Interviewer: A tryptophan stands out on the helical face of our target, the bacterial diversity-generating retroelement protein Avd, and facing it is an 81-residue minibinder.

The target is: MVELSRMEVRADDVIQYGYIAVKQFPKSEKFVLATRITDTMWELAALISSAIDAQYNSDKIKLMKEADRELRKLRIMVRNSMKLGFLPFKKYEHWSKLNDELGRMIGAWMRQISNRKG

The starting binder is: SDDDDELERKYLKRWGEGLAAFIKRYLKRMKRQGASPKDIAKLKKMLKKVEDLIEEPSDDEDEYHDAIKEVFDFIKELRAQ

Predicted starting complex, target first:
């Protein structure tokens, strides 16, 4: 069995749901926004993984700040997908809930690391 | 339609590239944690399939969707153990 942090599990949930959500986008408008969302989700996952594996707390905090920025971008694109009619409101709500949960975890992790003594 | 098909392939290739990177990171963690050789080998097979689709794109979109689904289903199984 592979041990993952709760934050990594939530990031996986965001990505898996994002794949389902983006797959349903209308073909004519899908690929500019869908591609951007996809890139953002994979970058978010990579940043979280790198932060967990980083040796120094300063690097962990820097990478988590970058992950938080990517998550903010994702929230904007998810909201725009709903406003443009690509994403039904119920799926927008669920995806937003997953993103919000991940965001709270990133913030808590950064506070915990900032308070840690070396 | 040809433009739409090319854009779909580009999108699916982007998922493939991201998925391959995700699998590689997951394999590194599995090796570090002493996961079973059988589970490691199975995920390596999935990685090879994804890499092949990136390198030699298929006309069959369902191959990409199946590969993506297979990885996520397997990860879910691993998490449930």
């Amino acid at each position: 069995m592979v041990e993952l942090s709760r934050m990594e599990v939530r990031a996986d949930d965001v990505i898996q749901y994002g794949y389902i959500a983006v797959k349903q986008f209308p073909k004519s408008e899908k690929f500019v926004l869908a591609t951007r969302i996809t890139d953002t989700m994979w970058e978010l996952a990579a940043l979280i993984s790198s932060a967990i594996d980083a040796q120094y707390n300063s690097d962990k905090i820097k990478l988590m700040k970058e992950a938080d920025r990517e998550l903010r971008k994702l929230r904007i694109m998810v909201r725009n997908s709903m406003k443009l009619g690509f994403l039904p409101f119920k799926k927008y709500e669920h995806w937003s809930k997953l993103n919000d949960e991940l965001g709270r975890m990133i913030g808590a992790w950064m506070r915990q690391i900032s308070n840690r003594k070396g | 339609s040809d433009d739409d098909d090319e854009l779909e392939r580009k999108y699916l290739k982007r998922w493939g590239e991201g998925l391959a990177a995700f699998i590689k990171r997951y394999l590194k963690r599995m090796k570090r944690q002493g996961a079973s050789p059988k589970d490691i080998a199975k995920l390596k097979k999935m990685l090879k399939k994804v890499e092949d689709l990136i390198e030699e794109p298929s006309d069959d979109e369902d191959e990409y969707h199946d590969a993506i689904k297979e990885v996520f289903d397997f990860i879910k199984e691993l998490r449930a153990q």

What kind of evidence do we have?

Designer: Every structure and binding effect here is computed, with nothing measured. That tryptophan is the target's Trp42. All mutations are in the binder, and each candidate is compared with the working design, the best so far.

Interviewer: What do Tyr11 to Phe, Phe22 to His and Lys44 to Glu do?

Designer: Together they are predicted to boost binding, and become the working design. Phe11 stays against target Val22 and Ala34 without its hydroxyl. His22 keeps the contact with Trp42 and adds a hydrogen bond to target Asp12, plausibly suiting a spot that is both aromatic and acidic. Position 44 lies off the interface.

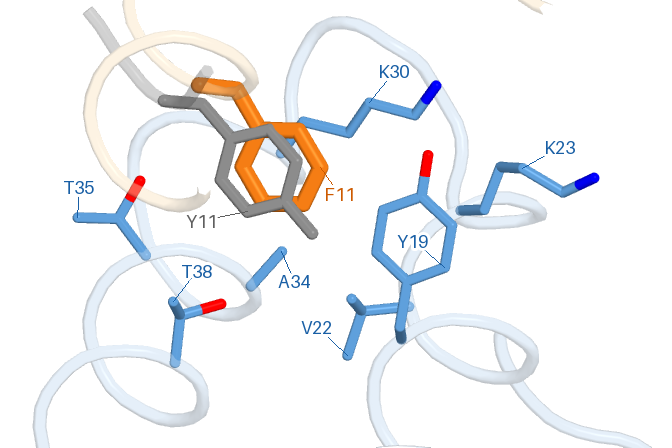
Tyr11 to Phe near target Val22, Lys30 and Ala34, with the old side chain gray, the new one orange and target residues blue. In every panel, a dashed line is a polar contact in that particular model; the text goes by what most predictions agree on, which may be fewer bonds.

Interviewer: And Leu7 to Lys?

Designer: Predicted binding is about the same, so Leu7 stays. Both residues lie against target Phe31, lysine presumably using its hydrocarbon stem.

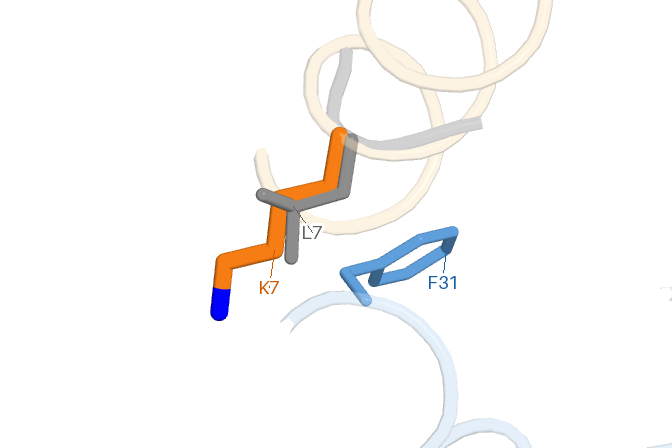
Leu7 to Lys beside target Phe31.

Interviewer: Asp4 to Thr, Gly18 to Leu and Arg25 to Leu?

Designer: This candidate is predicted to bind more weakly and is dropped. Thr4 still meets target Lys27 and Leu18 settles against Trp42, but the shorter Leu25 loses target Ala46. Binder Arg29 also loses its hydrogen bond to target Ser49.

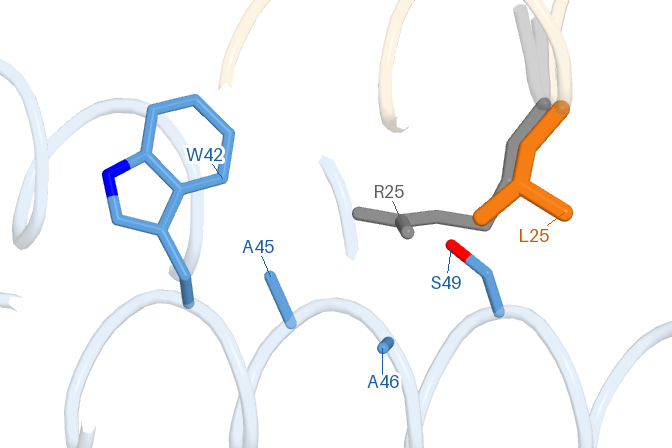
Arg25 to Leu near target Trp42, Ala46 and Ser49.

Interviewer: What about Ala35 to Val?

Designer: The model sees essentially no change, and it isn't kept. Valine reaches from a binder loop to target Val2, but that added contact appears to matter little.

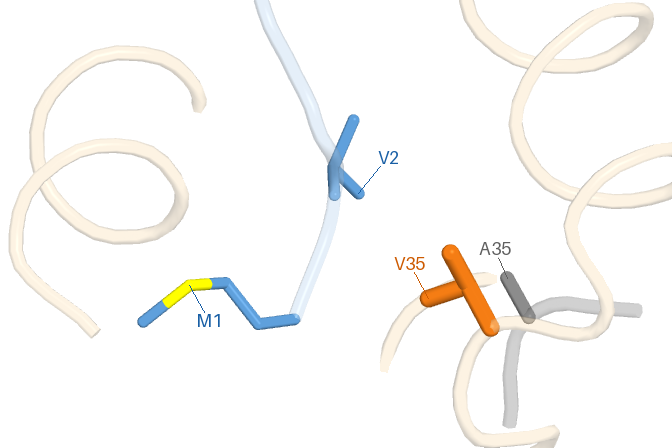
Ala35 to Val near target Met1 and Val2.

Interviewer: Ala35 to Val again, with Trp15 to Leu and Ser58 to Asn?

Designer: The trio is predicted to bind more tightly and becomes the working design. Leu15 keeps target Tyr19, Thr38 and Trp42, while giving up Ile15, Met41 and a hydrogen bond to Thr38. Val35 meets Val2, and position 58 remains off the interface. A smaller residue may fit better at 15, but the contacts don't explain the gain.

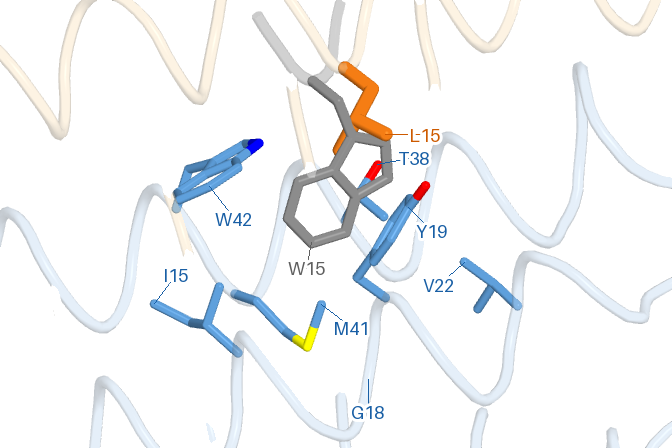
Trp15 to Leu among target Tyr19, Thr38 and Trp42.

Interviewer: His65 to Lys, Arg79 to Glu and Ala80 to Lys?

Designer: They are predicted to diminish binding sharply, so none stays. Lys65 loses histidine's hydrogen bond to target Tyr19, and Lys80 finds no partner. Glu79 forfeits salt bridges to target Asp12 and Asp13, putting negative charge near an acidic patch that probably repels it.

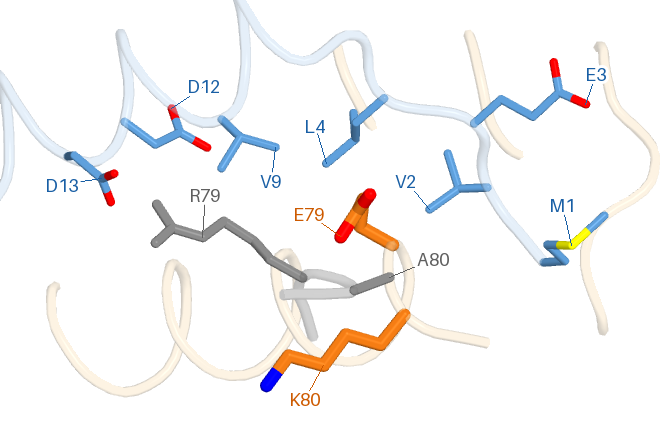
Arg79 to Glu and Ala80 to Lys near target Leu4, Asp12 and Asp13.

Interviewer: Arg32 to Ala, Gln33 to Asn and Ile75 to Ala?

Designer: By the model, this one is far less likely to bind, and is discarded. Ala32 cannot form arginine's salt bridge to target Asp53. Asn33, a carbon shorter than glutamine, loses the hydrogen bond to the backbone of target Glu3. Position 75 only grazes the target either way.

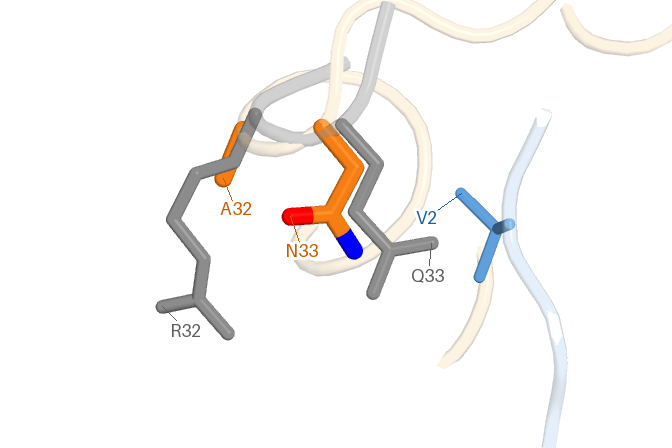
Gln33 to Asn and Arg32 to Ala near target Val2, with the old binder laid onto the new pose.

Interviewer: Glu8 to Asp, Tyr26 to Met and Gln33 to Lys?

Designer: That set is inferior by the score and is left behind. Asp8 switches its salt bridge from target Lys30 to Lys27. Met26 loses tyrosine's contacts with target Val2 and Leu4 and its hydrogen bond to Asp12, while Lys33 lets go of Glu3.

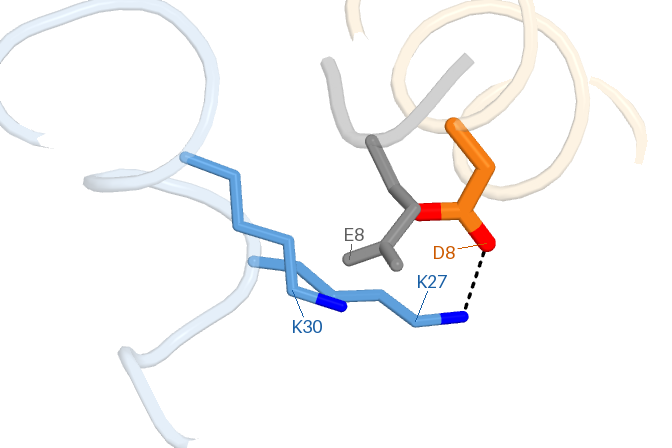
Glu8 to Asp near target Lys27 and Lys30.

Interviewer: Asp4 to Ser, Gln33 to Trp and Gln81 to Ala?

Designer: These are computed to be unfavorable, so the working design stands. Ser4 only brushes target Lys27, and Trp33, despite its size, replaces none of glutamine's hold on Glu3. Position 81 has no lasting contact before or after.

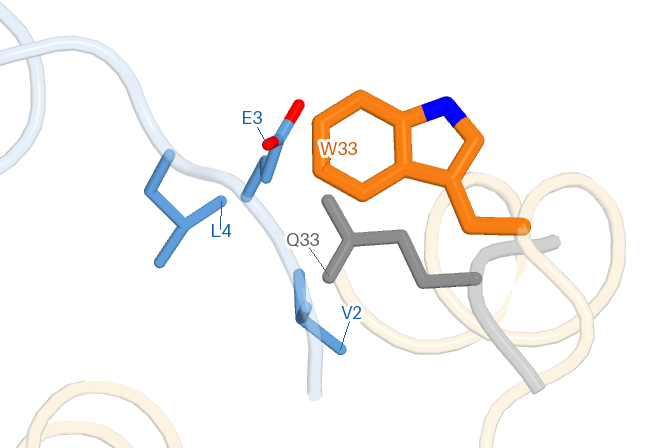
Gln33 to Trp near target Val2, Glu3 and Leu4.

Interviewer: Val35 to Trp alone?

Designer: It is predicted to bind more weakly, and valine stays. Tryptophan keeps target Val2 and adds a hydrogen bond to the Met1 backbone, but binder Tyr26 loses Val2 and Gln33 loses packing against Glu3. The large ring may disturb how the target's flexible end sits.

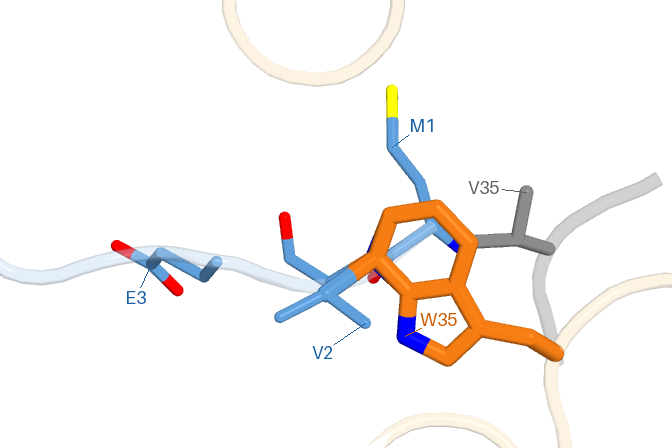
Val35 to Trp near target Met1, Val2 and Glu3.

Interviewer: Leu7 to Ile, Phe11 to Glu and Gln33 to Phe?

Designer: The combination is computed to be strongly unfavorable and is rejected. Ile7 keeps target Phe31, but Phe33 loses Glu3. Glu11 hydrogen-bonds to target Thr35 yet abandons Val22, Ala34 and Thr38, a largely nonpolar patch that probably suits a ring better than a charge.

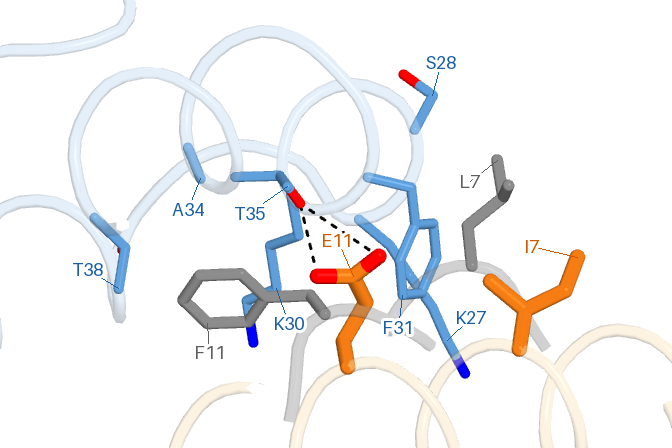
Phe11 to Glu and Leu7 to Ile near target Phe31, Ala34 and Thr35.

Interviewer: Glu61 to Asp?

Designer: The score is about level, so glutamate remains. The shorter side chain loses a salt bridge to target Lys27, suggesting that pair contributes little.

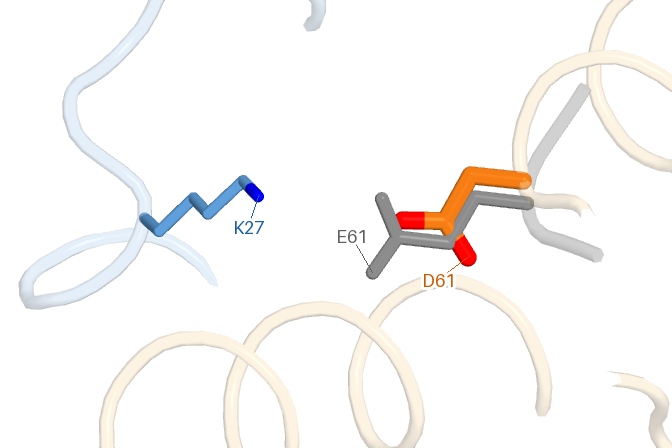
Glu61 to Asp near target Lys27.

Interviewer: Arg14 to His, Gln33 to Lys and Leu78 to Met?

Designer: The model finds this candidate much less likely to bind, and it goes no further. His14 trades a salt bridge to target Asp39 for a hydrogen bond. Lys33 loses the backbone hydrogen bond to Glu3, and Met78 loses one to Val2, so both links to the target's N-terminus loosen.

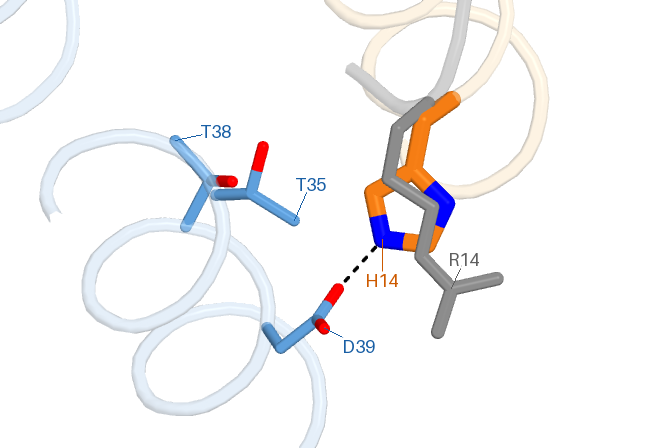
Arg14 to His near target Thr35 and Asp39.

Interviewer: Glu8 to Met, His22 to Phe and His65 to Phe?

Designer: They are predicted to diminish binding and aren't adopted. Hydrophobic contacts persist, but each removes a polar link: the salt bridge from position 8 to target Lys30, and the hydrogen bonds from 22 to Asp12 and from 65 to Tyr19.

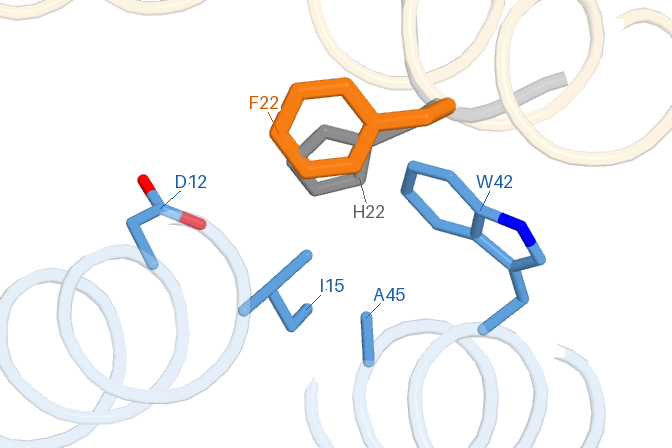
His22 to Phe near target Asp12 and Trp42.

Interviewer: Ile68 to Leu?

Designer: This is superior by the score and joins the working design. Isoleucine meets only target Tyr19, whereas leucine, branching farther from the backbone, also reaches Trp42. Spanning both rings may explain the gain, though contacts shift elsewhere too, with binder Phe11 now meeting Tyr19.

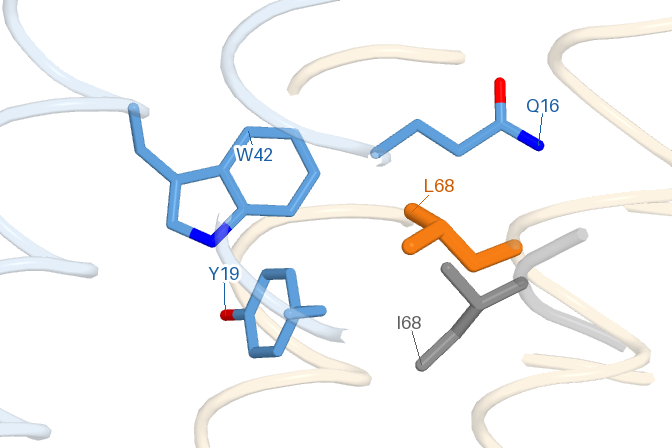
Ile68 to Leu near target Tyr19 and Trp42, with the old binder laid onto the new pose.

Interviewer: Tyr26 to Val, Arg29 to Lys and Leu68 to Met?

Designer: That candidate is predicted to bind more weakly and is set aside. Met68 still meets both rings, but Val26 loses target Leu4 and Asp12. Lys29 keeps a salt bridge to target Glu8 while losing Asp53, Ser49 and the Glu3 backbone, which arginine's broad tip could hold together.

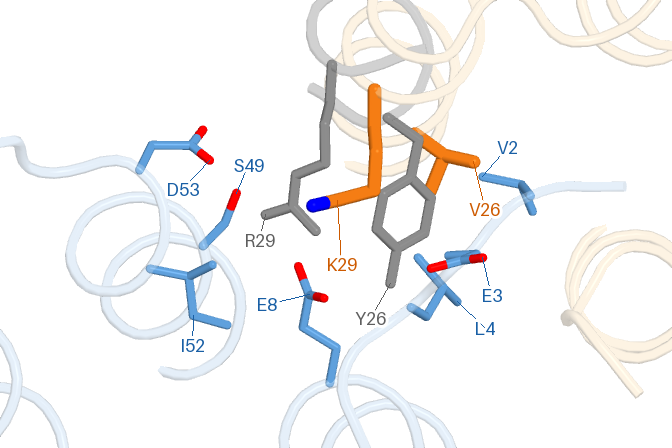
Arg29 to Lys and Tyr26 to Val near target Leu4, Glu8, Ser49 and Asp53.

Interviewer: Arg14 to Gln, Leu15 to Phe and Asp73 to Gly?

Designer: These are computed to be unfavorable and aren't kept. Neutral Gln14 loses the salt bridge to target Asp39. Phe15 adds Thr38 and Trp42, but binder Leu68 loses Trp42, perhaps through crowding. Gly73 gives up only a faint contact and may destabilize its helix.

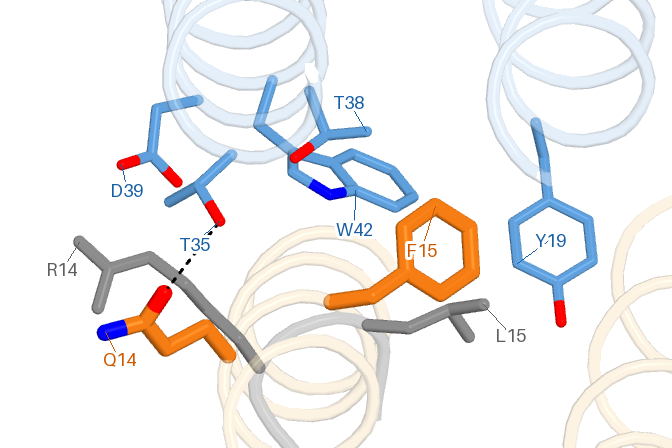
Leu15 to Phe and Arg14 to Gln near target Tyr19, Asp39 and Trp42.

Interviewer: Which design comes out best overall?

Designer: The one carrying Phe11, Leu15, His22, Val35, Glu44, Asn58 and Leu68. It has a confidently modelled interface and is predicted to bind far more tightly than the start.

Its sequence is: SDDDDELERKFLKRLGEGLAAHIKRYLKRMKRQGVSPKDIAKLEKMLKKVEDLIEEPNDDEDEYHDALKEVFDFIKELRAQ

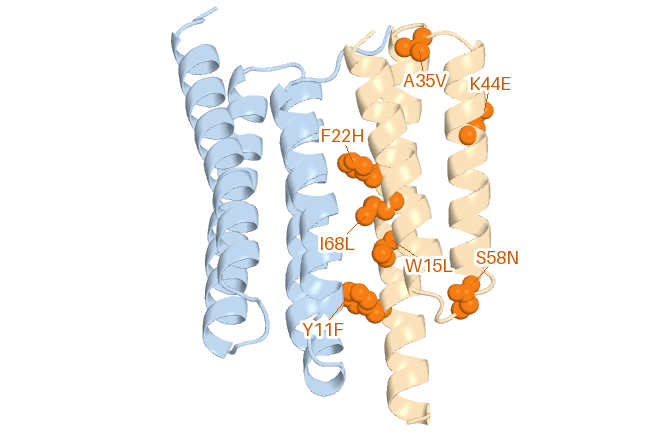
The final complex, with the target pale blue, the binder pale orange and side chains that differ from the start as orange spheres.

Interviewer: So what does this target want?

Designer: The predictions favor a hydrophobic center: leucine at binder position 68 spanning target Tyr19 and Trp42, leucine at 15, and phenylalanine at 11 by Phe31 and Ala34. Around it, they favor hydrogen bonds from His22 and Tyr26 to target Asp12, and from Gln33 to the Glu3 backbone. Binder Arg14 pairs with target Asp39, Arg29 and Arg32 with Asp53, and binder Glu8 with target Lys30.

They disfavor a bulky ring at 35, acids at 11 or 79, and replacing Gln33 or those arginines. Apart from positions 35 and 68, these preferences rest on grouped mutations, so each residue's share remains uncertain.